Mutating an antibody Fv against a HepT-like ribonuclease domain

The target, a HepT-like ribonuclease domain-containing protein from Dermacoccus barathri: MSPTGRTPAENVEEARYHVQFVVTYLDEPATQVATNAIAMRLSAALEAISALPVEMRDRVCMGEWMEMWGMRKRIAHGYALTDGRLLRTTAERDVPTLLTRLAAELT

The starting Fv: VH: EVKLVESGGGLVKPGGSLKLSCAASGFTLSTFVMSWVRQSPEKRLEWVAEVSLNGKNKYYPDTVTGRFTISRDNAKNILYLEMSSLRSEDTAMYYCTREVWPFGTGIEMDYWGQGTLVTVSA VL: DILLTQSPASLSASVGETVTITCRASENVLDFLAWYQQKQGKSPQLLVYNADNLAEGVPSRFSGSGSDTQFSLKINTLQPEDFGTYYCQHLFKTPLTFGGGTKLEIK

Modelled complex:
Amino acid sequence: MSPTGRTPAENVEEARYHVQFVVTYLDEPATQVATNAIAMRLSAALEAISALPVEMRDRVCMGEWMEMWGMRKRIAHGYALTDGRLLRTTAERDVPTLLTRLAAELT
Amino acid sequence: EVKLVESGGGLVKPGGSLKLSCAASGFTLSTFVMSWVRQSPEKRLEWVAEVSLNGKNKYYPDTVTGRFTISRDNAKNILYLEMSSLRSEDTAMYYCTREVWPFGTGIEMDYWGQGTLVTVSA
Amino acid sequence: DILLTQSPASLSASVGETVTITCRASENVLDFLAWYQQKQGKSPQLLVYNADNLAEGVPSRFSGSGSDTQFSLKINTLQPEDFGTYYCQHLFKTPLTFGGGTKLEIK
């Protein structure tokens, strides 16, 4: 049981909820508003994933949890110093797979 | 084996246009960010274009914005650079590069082609 | 634009010596810095990514270090095949600028 009482399924659905919007925002022009929205959604999703049991987290992240958590830290640290290229390129490459894996955990 | 082969360079007069191609083999182009980098006769390197995996996001330095257009045909594994309004300072060897972008790890240009020479001269 | 200043611009050294090349960024680029080697008549080749990670196949006599604004490339026990020109590049935000290069010549 998590310290907050939220179940693993609730955390997976929280992460999936945020991640689905990232896919939508990637289809939009690369505006600062869209980039900020991607950053917020991805950060929230990674926070929810951090609360998963280790086995489930590793399954969702395909063994790359430490790298994904490092990305959340980079978003928080470098967000104001970047033009969003790093964030959008990473999201474009990895988020569709993450969404698929999160959805699979709910079925 | 990863290979990048540029073509389409040549001699062109100021104000002219040229389209460069980069044939990729040994990997699936659509899974990589791609760029063009040029090297002047003075050996200075300048990044001149980048395109996202799906081709929707394109980035350029101010030196070429409005004159250069990067594009990709993922089905054919070909990257392009369309250049217009060419100037003498655009004279350079043009390299096609592949960017490696693992989730949260590193960003680098891990493979470079042999280059194609563009000479802009009256 | 982020300016990268490499020093020295050129360097002469003997086989077996240890050399260090520096790259200073005008703004914080975190660890998004790469080093490339270019031999005469060839295209550049990646040596170091993310400031201190060796690319596949690069000999362990090469090492990168630094972060933020100050970076170094060190070559221990210089070999004949090591001379050429070395460039740093940041990949933090557009434009993705390069340093001016350091030409390494054998004595």

Residues are numbered sequentially along each chain, not by an antibody convention. All structures and outcomes here are computed predictions, with no measured affinities behind them.

The site is largely helical and mixes charged with nonpolar side chains. In the starting model, target R85 forms salt bridges with heavy-chain E50 and E99. In CDR-H3, heavy-chain W101 lies against target L86, T89 and T90, while heavy-chain F103 reaches target M68 and M71. CDR-H2 faces the target's acidic D27 and E92, and CDR-L1 meets target R74. Each step is compared with the parent sequence, meaning the best design so far.

Step 1. Heavy-chain I107→V shortens a CDR-H3 side chain that rests on target L86. Predicted binding is essentially unchanged, and the parent sequence stays. Valine makes no lasting contact with the target, which suggests that the isoleucine's contact contributes little.

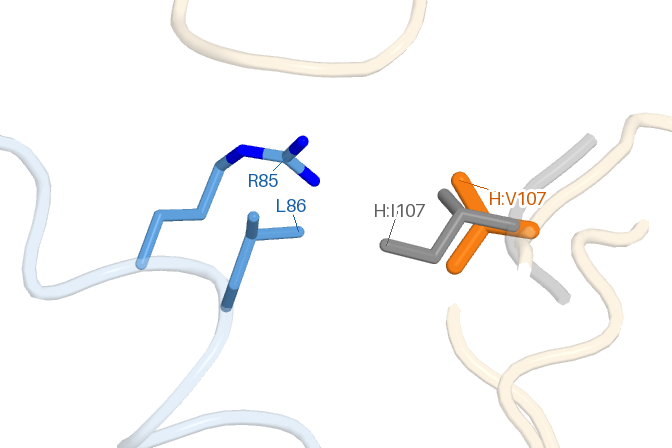
Heavy-chain I107→V beside target R85 and L86, with the old side chain gray, the new one orange and target residues blue. Throughout, dashed lines are the polar contacts of just the one model drawn; the discussion ignores those that don't recur across predictions.

Step 2. Heavy-chain T105→R and light-chain L30→I replace residues touching target E67 and H77, respectively. The modelled interaction is about as strong as before, so neither is kept. Each new residue has the same partner as the old one. The arginine forms no salt bridge with target E67, which may be why its charge brings no evident benefit.

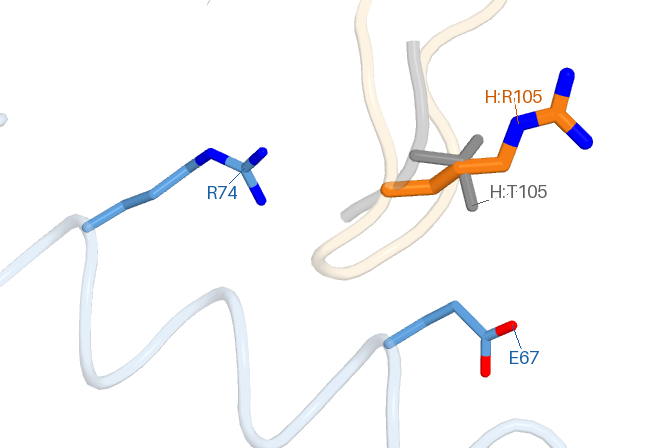
Heavy-chain T105→R with target E67 and R74.

Step 3. Heavy-chain N54→R is paired with heavy-chain P102→R. The asparagine hydrogen-bonds to target E92, and the proline only grazes target R93. Predicted binding is improved, and both mutations enter the parent sequence. Heavy-chain R54 keeps the backbone hydrogen bond to target E92 and adds a salt bridge, while heavy-chain R102 pairs with target E64. Long, positive side chains plausibly suit these acidic patches, though the gain cannot be assigned to either alone.

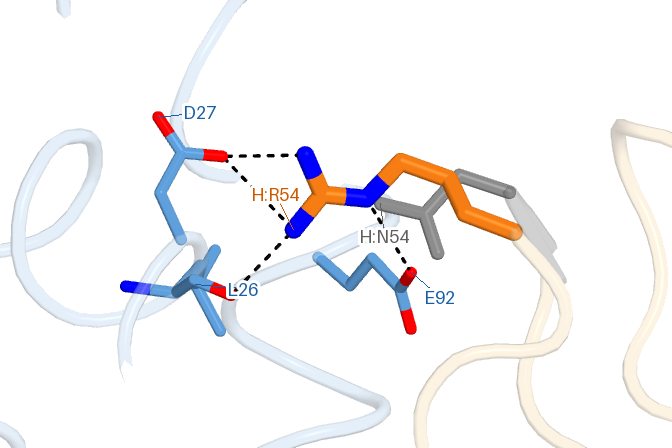
Heavy-chain N54→R with target L26, D27 and E92.

Step 4. Heavy-chain R54→Y replaces the arginine paired with target E92, and light-chain F32→L replaces a ring lying against target R74, Y79 and L86. This variant is predicted to bind about equally well and is not carried forward. The tyrosine rests on target E92, the leucine retains only target L86, and heavy-chain G104 gains a backbone hydrogen bond to target T90. The lost contacts may be dispensable, or the new ones may offset them.

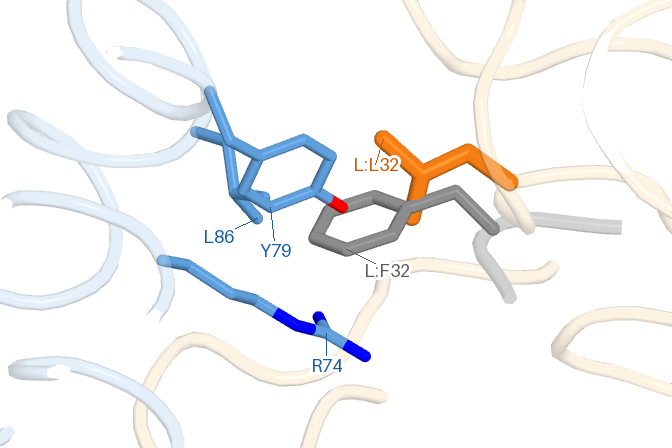
Light-chain F32→L with target R74, Y79 and L86.

Step 5. Light-chain D31→A and L91→F alter an aspartate salt-bridged to target R74 and a leucine whose backbone hydrogen-bonds to target R85. Together they are predicted to destabilize the complex, and both are dropped. Alanine has no persistent contact, and the backbone bond at light-chain position 91 now goes to target R74. The lost charge pair, a shift caused by the larger ring, or both could be responsible.

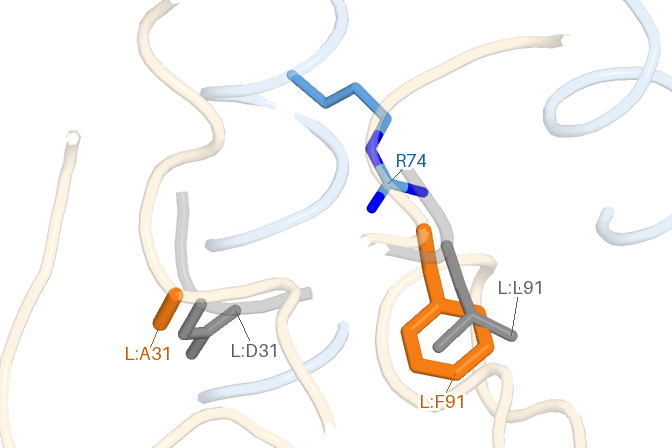
Light-chain L91→F and D31→A near target R74, with the old binder superimposed on the new pose.

Step 6. Heavy-chain Y59→Q and light-chain F32→V each remove an aromatic ring, the first from target R85 and the second from target R74, Y79 and L86. The modelled interaction gets weaker, so the parent sequence stands. The variant cannot be placed on the target reliably enough to describe new contacts. Reduced packing around the target arginines is a possible cause, but neither mutation is isolated.

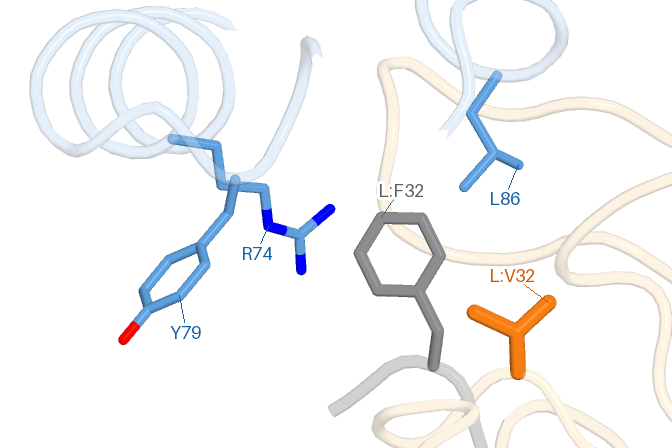
Light-chain F32→V with target R74, Y79 and L86.

Step 7. Heavy-chain E108→G removes a CDR-H3 side chain that has no sustained contact with the target. Predicted binding is greatly improved, and the mutation joins the parent sequence. Glycine makes no steady contact either. Elsewhere, heavy-chain S52 gains a hydrogen bond to target E92, and heavy-chain K56 gains one to the backbone of target E28 while nearing the like charge of target R88. These shifts do not readily explain so large a gain. Glycine may let the loop adopt a better shape, or losing a negative charge may help at a site rich in acids.

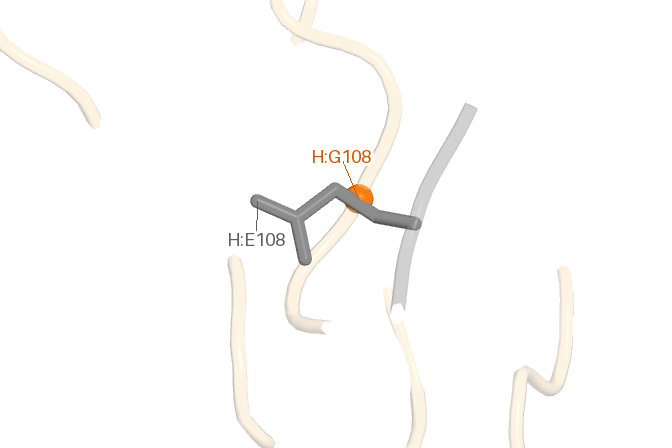
Heavy-chain E108→G, with no target residue near enough to be drawn.

Step 8. Heavy-chain T105→I makes a small polar residue larger and nonpolar. In the current parent sequence, the threonine just brushes target R74, L86 and T90. The variant is predicted to bind worse and is set aside. Isoleucine only skims target R74, and several CDR-H2 contacts rearrange. The added nonpolar bulk seems to find nothing to fill, although the contacts give no clear cause for the loss.

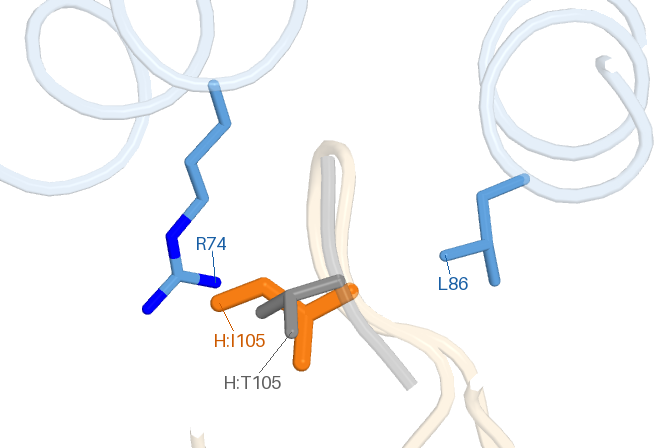
Heavy-chain T105→I with target R74 and L86.

Step 9. Heavy-chain L53→Y and Y59→D both fall in CDR-H2. The leucine lies against target E92 and R93, with a backbone hydrogen bond to the former, and the tyrosine rests on target R85. Predicted binding is sharply reduced, and neither mutation is retained. No dependable bound arrangement emerges. The new ring might crowd the target helix, or the aspartate might leave target R85 poorly covered.

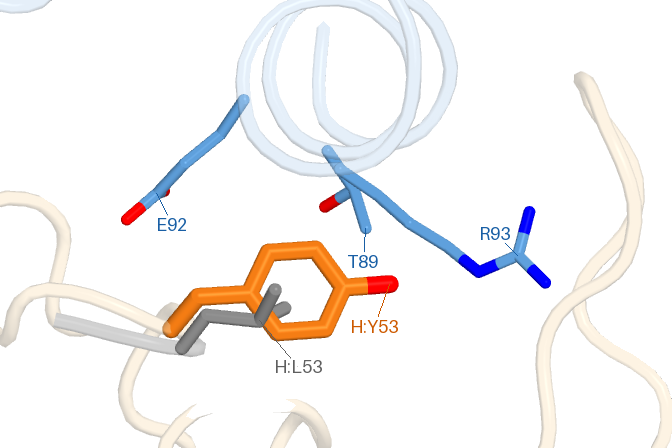
Heavy-chain L53→Y with target T89, E92 and R93.

Step 10. Heavy-chain G106→P changes a residue in slight contact with target L86, and light-chain D52→K reverses a charge that has no regular target partner. The modelled interaction gets stronger, and this variant becomes the parent sequence. Proline now packs against target L86, while the lysine still has no partner. Heavy-chain R102 settles against target E64, and heavy-chain R54 loses its salt bridge to target E92. Proline may add nonpolar contact and stiffen the loop, and lysine may help through longer-range attraction, but their shares are unknown.

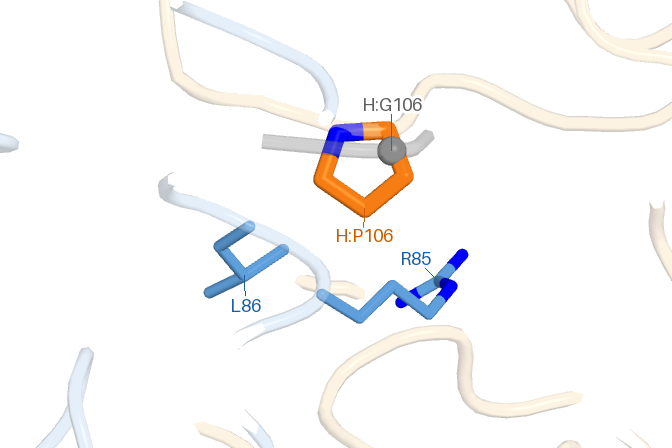
Heavy-chain G106→P with target R85 and L86.

Step 11. Heavy-chain N57→D puts a charge on a residue that lightly touches target A30 and R88. Predicted binding is about the same, so the asparagine stays. The aspartate lies against target R88 and forms a salt bridge with it. The cost of stripping water from the charges may cancel their attraction, so a new salt bridge need not be a net gain.

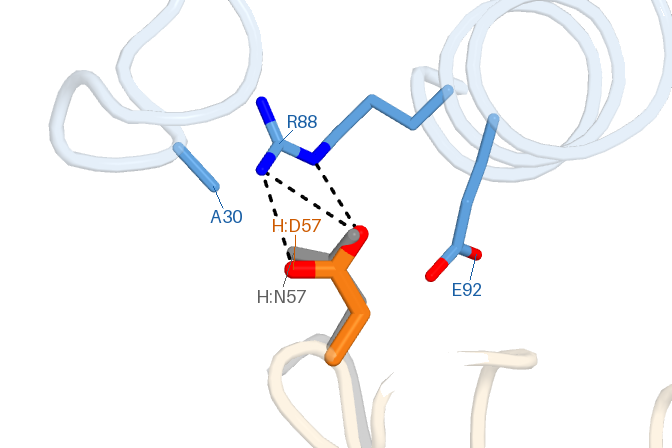
Heavy-chain N57→D with target A30, R88 and E92.

Step 12. Heavy-chain R54→D reverses the charge of a residue that now contacts target L26 and E92 and forms a salt bridge with target D27. The mutation is predicted to destabilize the complex and is discarded. Aspartate keeps the backbone hydrogen bond to target E92 but loses the other contacts and brings its own negative charge close to that glutamate. Since tyrosine is tolerated here in the pair of step 4, repulsion and lost packing are likelier causes than a strict need for arginine.

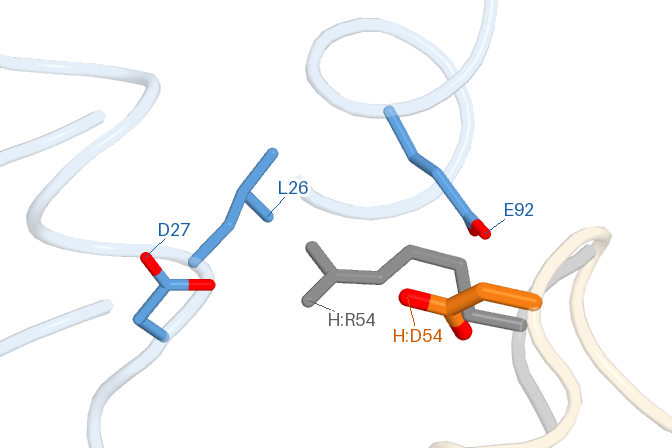
Heavy-chain R54→D with target L26, D27 and E92.

Step 13. Heavy-chain Y59→W enlarges the ring that lies on target R85. The modelled interaction holds steady, and the parent sequence is retained. Tryptophan makes the same contact, suggesting that either aromatic face can support the arginine and that the tyrosine hydroxyl matters little.

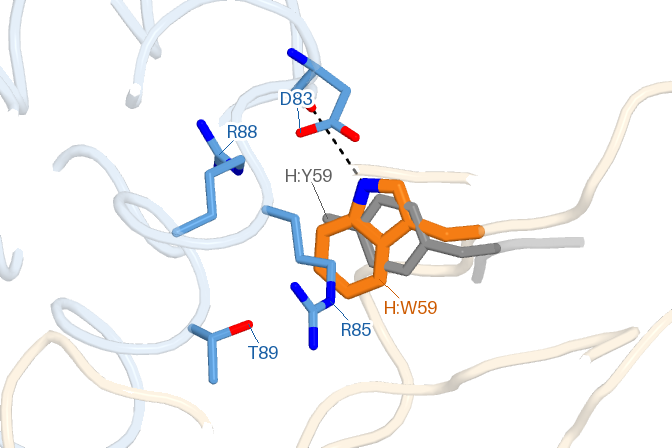
Heavy-chain Y59→W with target D83, R85, R88 and T89.

Step 14. Heavy-chain Y59→E and light-chain L96→D substitute acids for side chains that flank target R85. The variant is predicted to bind far worse and is not kept. The glutamate still touches target R85 and pairs with target R88, while the aspartate forms a salt bridge with target R85. However, heavy-chain E99 loses its own bridge to R85. That arginine already has acidic partners, so further acids probably compete with them while removing its nonpolar surroundings.

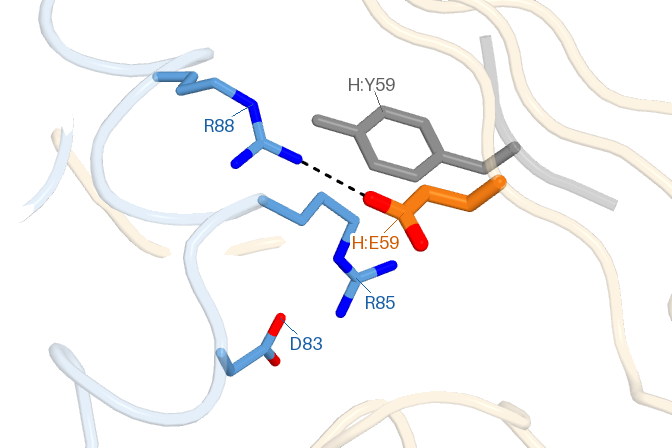
Heavy-chain Y59→E with target D83, R85 and R88.

Step 15. Heavy-chain E50→D shortens an acid that both lies against and pairs with target R85. Heavy-chain G104→D adds a side chain where the backbone hydrogen-bonds to target R74 and T90. The modelled interaction gets much weaker, and both are rejected. Heavy-chain D50 keeps the salt bridge but not the packing. Heavy-chain D104 trades the backbone bonds for contact with target M71 and T90 and a salt bridge to target R74, while CDR-H2 contacts shift. The close fit of the glycine, the reach of the glutamate, or both appear to matter more than the added charge pair.

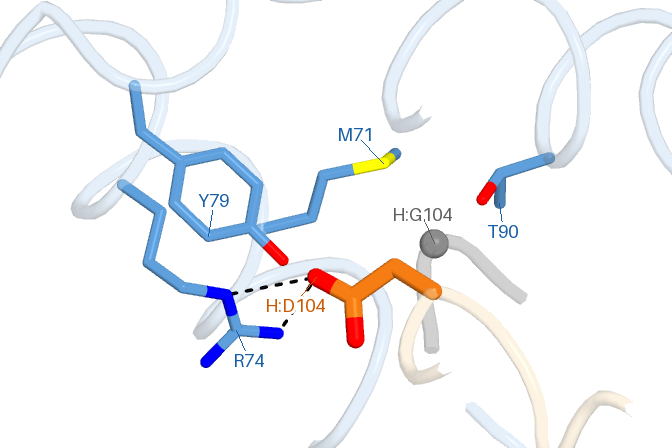
Heavy-chain G104→D with target M71, R74, Y79 and T90.

Step 16. Heavy-chain L53→I and K56→R replace the leucine beside target E92 and R93 and a lysine that hydrogen-bonds to the backbone of target L26 and E28. Predicted binding is effectively unchanged, leaving the parent sequence in place. Isoleucine reproduces the leucine's contacts, and arginine keeps the bond to target L26 alone. Similar chemistry seems to suffice at both positions.

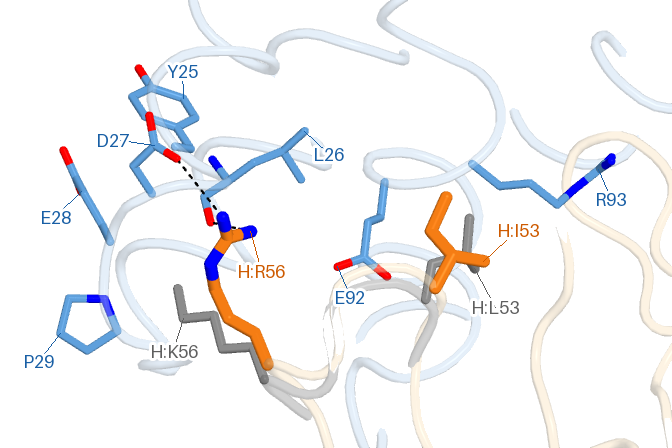
Heavy-chain K56→R and L53→I with target Y25 through P29, E92 and R93.

Step 17. Heavy-chain K56→F puts a nonpolar ring in place of the lysine bonded to the backbone of target L26 and E28. The complex is predicted to be about as stable as before, and the lysine remains. Phenylalanine makes only glancing contact with target L26, while heavy-chain R54 regains its salt bridge to target E92. The lysine's hydrogen bonds may be worth little, or the restored bridge may compensate for them.

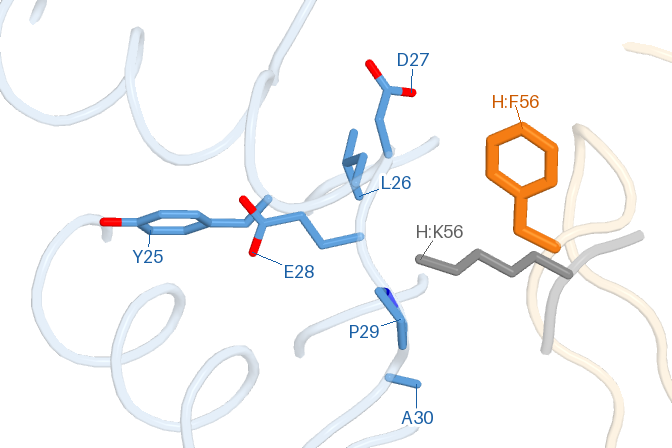
Heavy-chain K56→F with target Y25 through A30.

The best design is the parent sequence established in step 10. It carries heavy-chain N54→R, P102→R, G106→P and E108→G, together with light-chain D52→K, and is predicted to bind far better than the starting Fv, with a confidently modelled interface.

Its sequence: VH: EVKLVESGGGLVKPGGSLKLSCAASGFTLSTFVMSWVRQSPEKRLEWVAEVSLRGKNKYYPDTVTGRFTISRDNAKNILYLEMSSLRSEDTAMYYCTREVWRFGTPIGMDYWGQGTLVTVSA VL: DILLTQSPASLSASVGETVTITCRASENVLDFLAWYQQKQGKSPQLLVYNAKNLAEGVPSRFSGSGSDTQFSLKINTLQPEDFGTYYCQHLFKTPLTFGGGTKLEIK

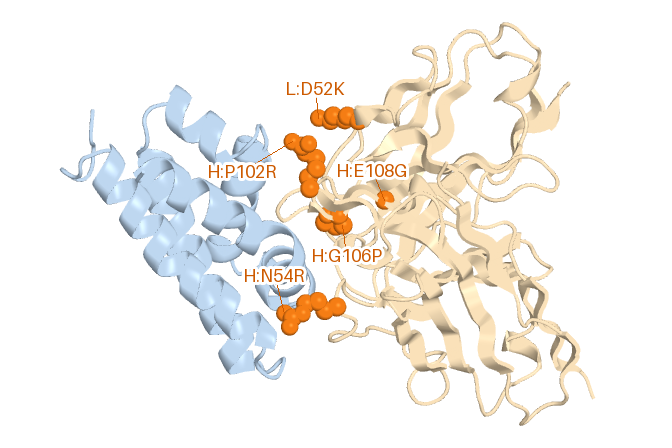
The whole final complex, with the target pale blue, the binder pale orange and the side chains that differ from the start as orange spheres.

Against this target, the predictions favor a binder that surrounds target R85 with both charge and packing. Heavy-chain E50 and E99 supply the salt bridges, while light-chain L96 and a tyrosine or tryptophan at heavy-chain position 59 lie alongside. The large aromatic residues at heavy-chain W101 and F103 cover the surface around target L86, T89, M68 and M71, although no step tests them. Light-chain F32 contacts target R74 and L86.

In CDR-H3, the favored pattern is heavy-chain R102 facing target E64 and E67, glycine at position 104 for a close backbone approach, proline at 106 against target L86, and glycine at 108. That last glycine is the only mutation to give a large predicted gain by itself. In CDR-H2, the models favor leucine or isoleucine at heavy-chain position 53 and a non-acidic residue such as arginine at 54, while positions 56 and 57 tolerate the changes tried.

The predictions disfavor aspartate at heavy-chain position 54 and isoleucine at 105. With less certainty, because the mutations come in pairs, they also argue against crowding more acids around target R85, removing the ring at heavy-chain position 59, shortening heavy-chain E50, placing an acid at heavy-chain position 104, or combining light-chain D31→A with L91→F. They give no support to adding salt bridges at the expense of existing packing and backbone hydrogen bonds.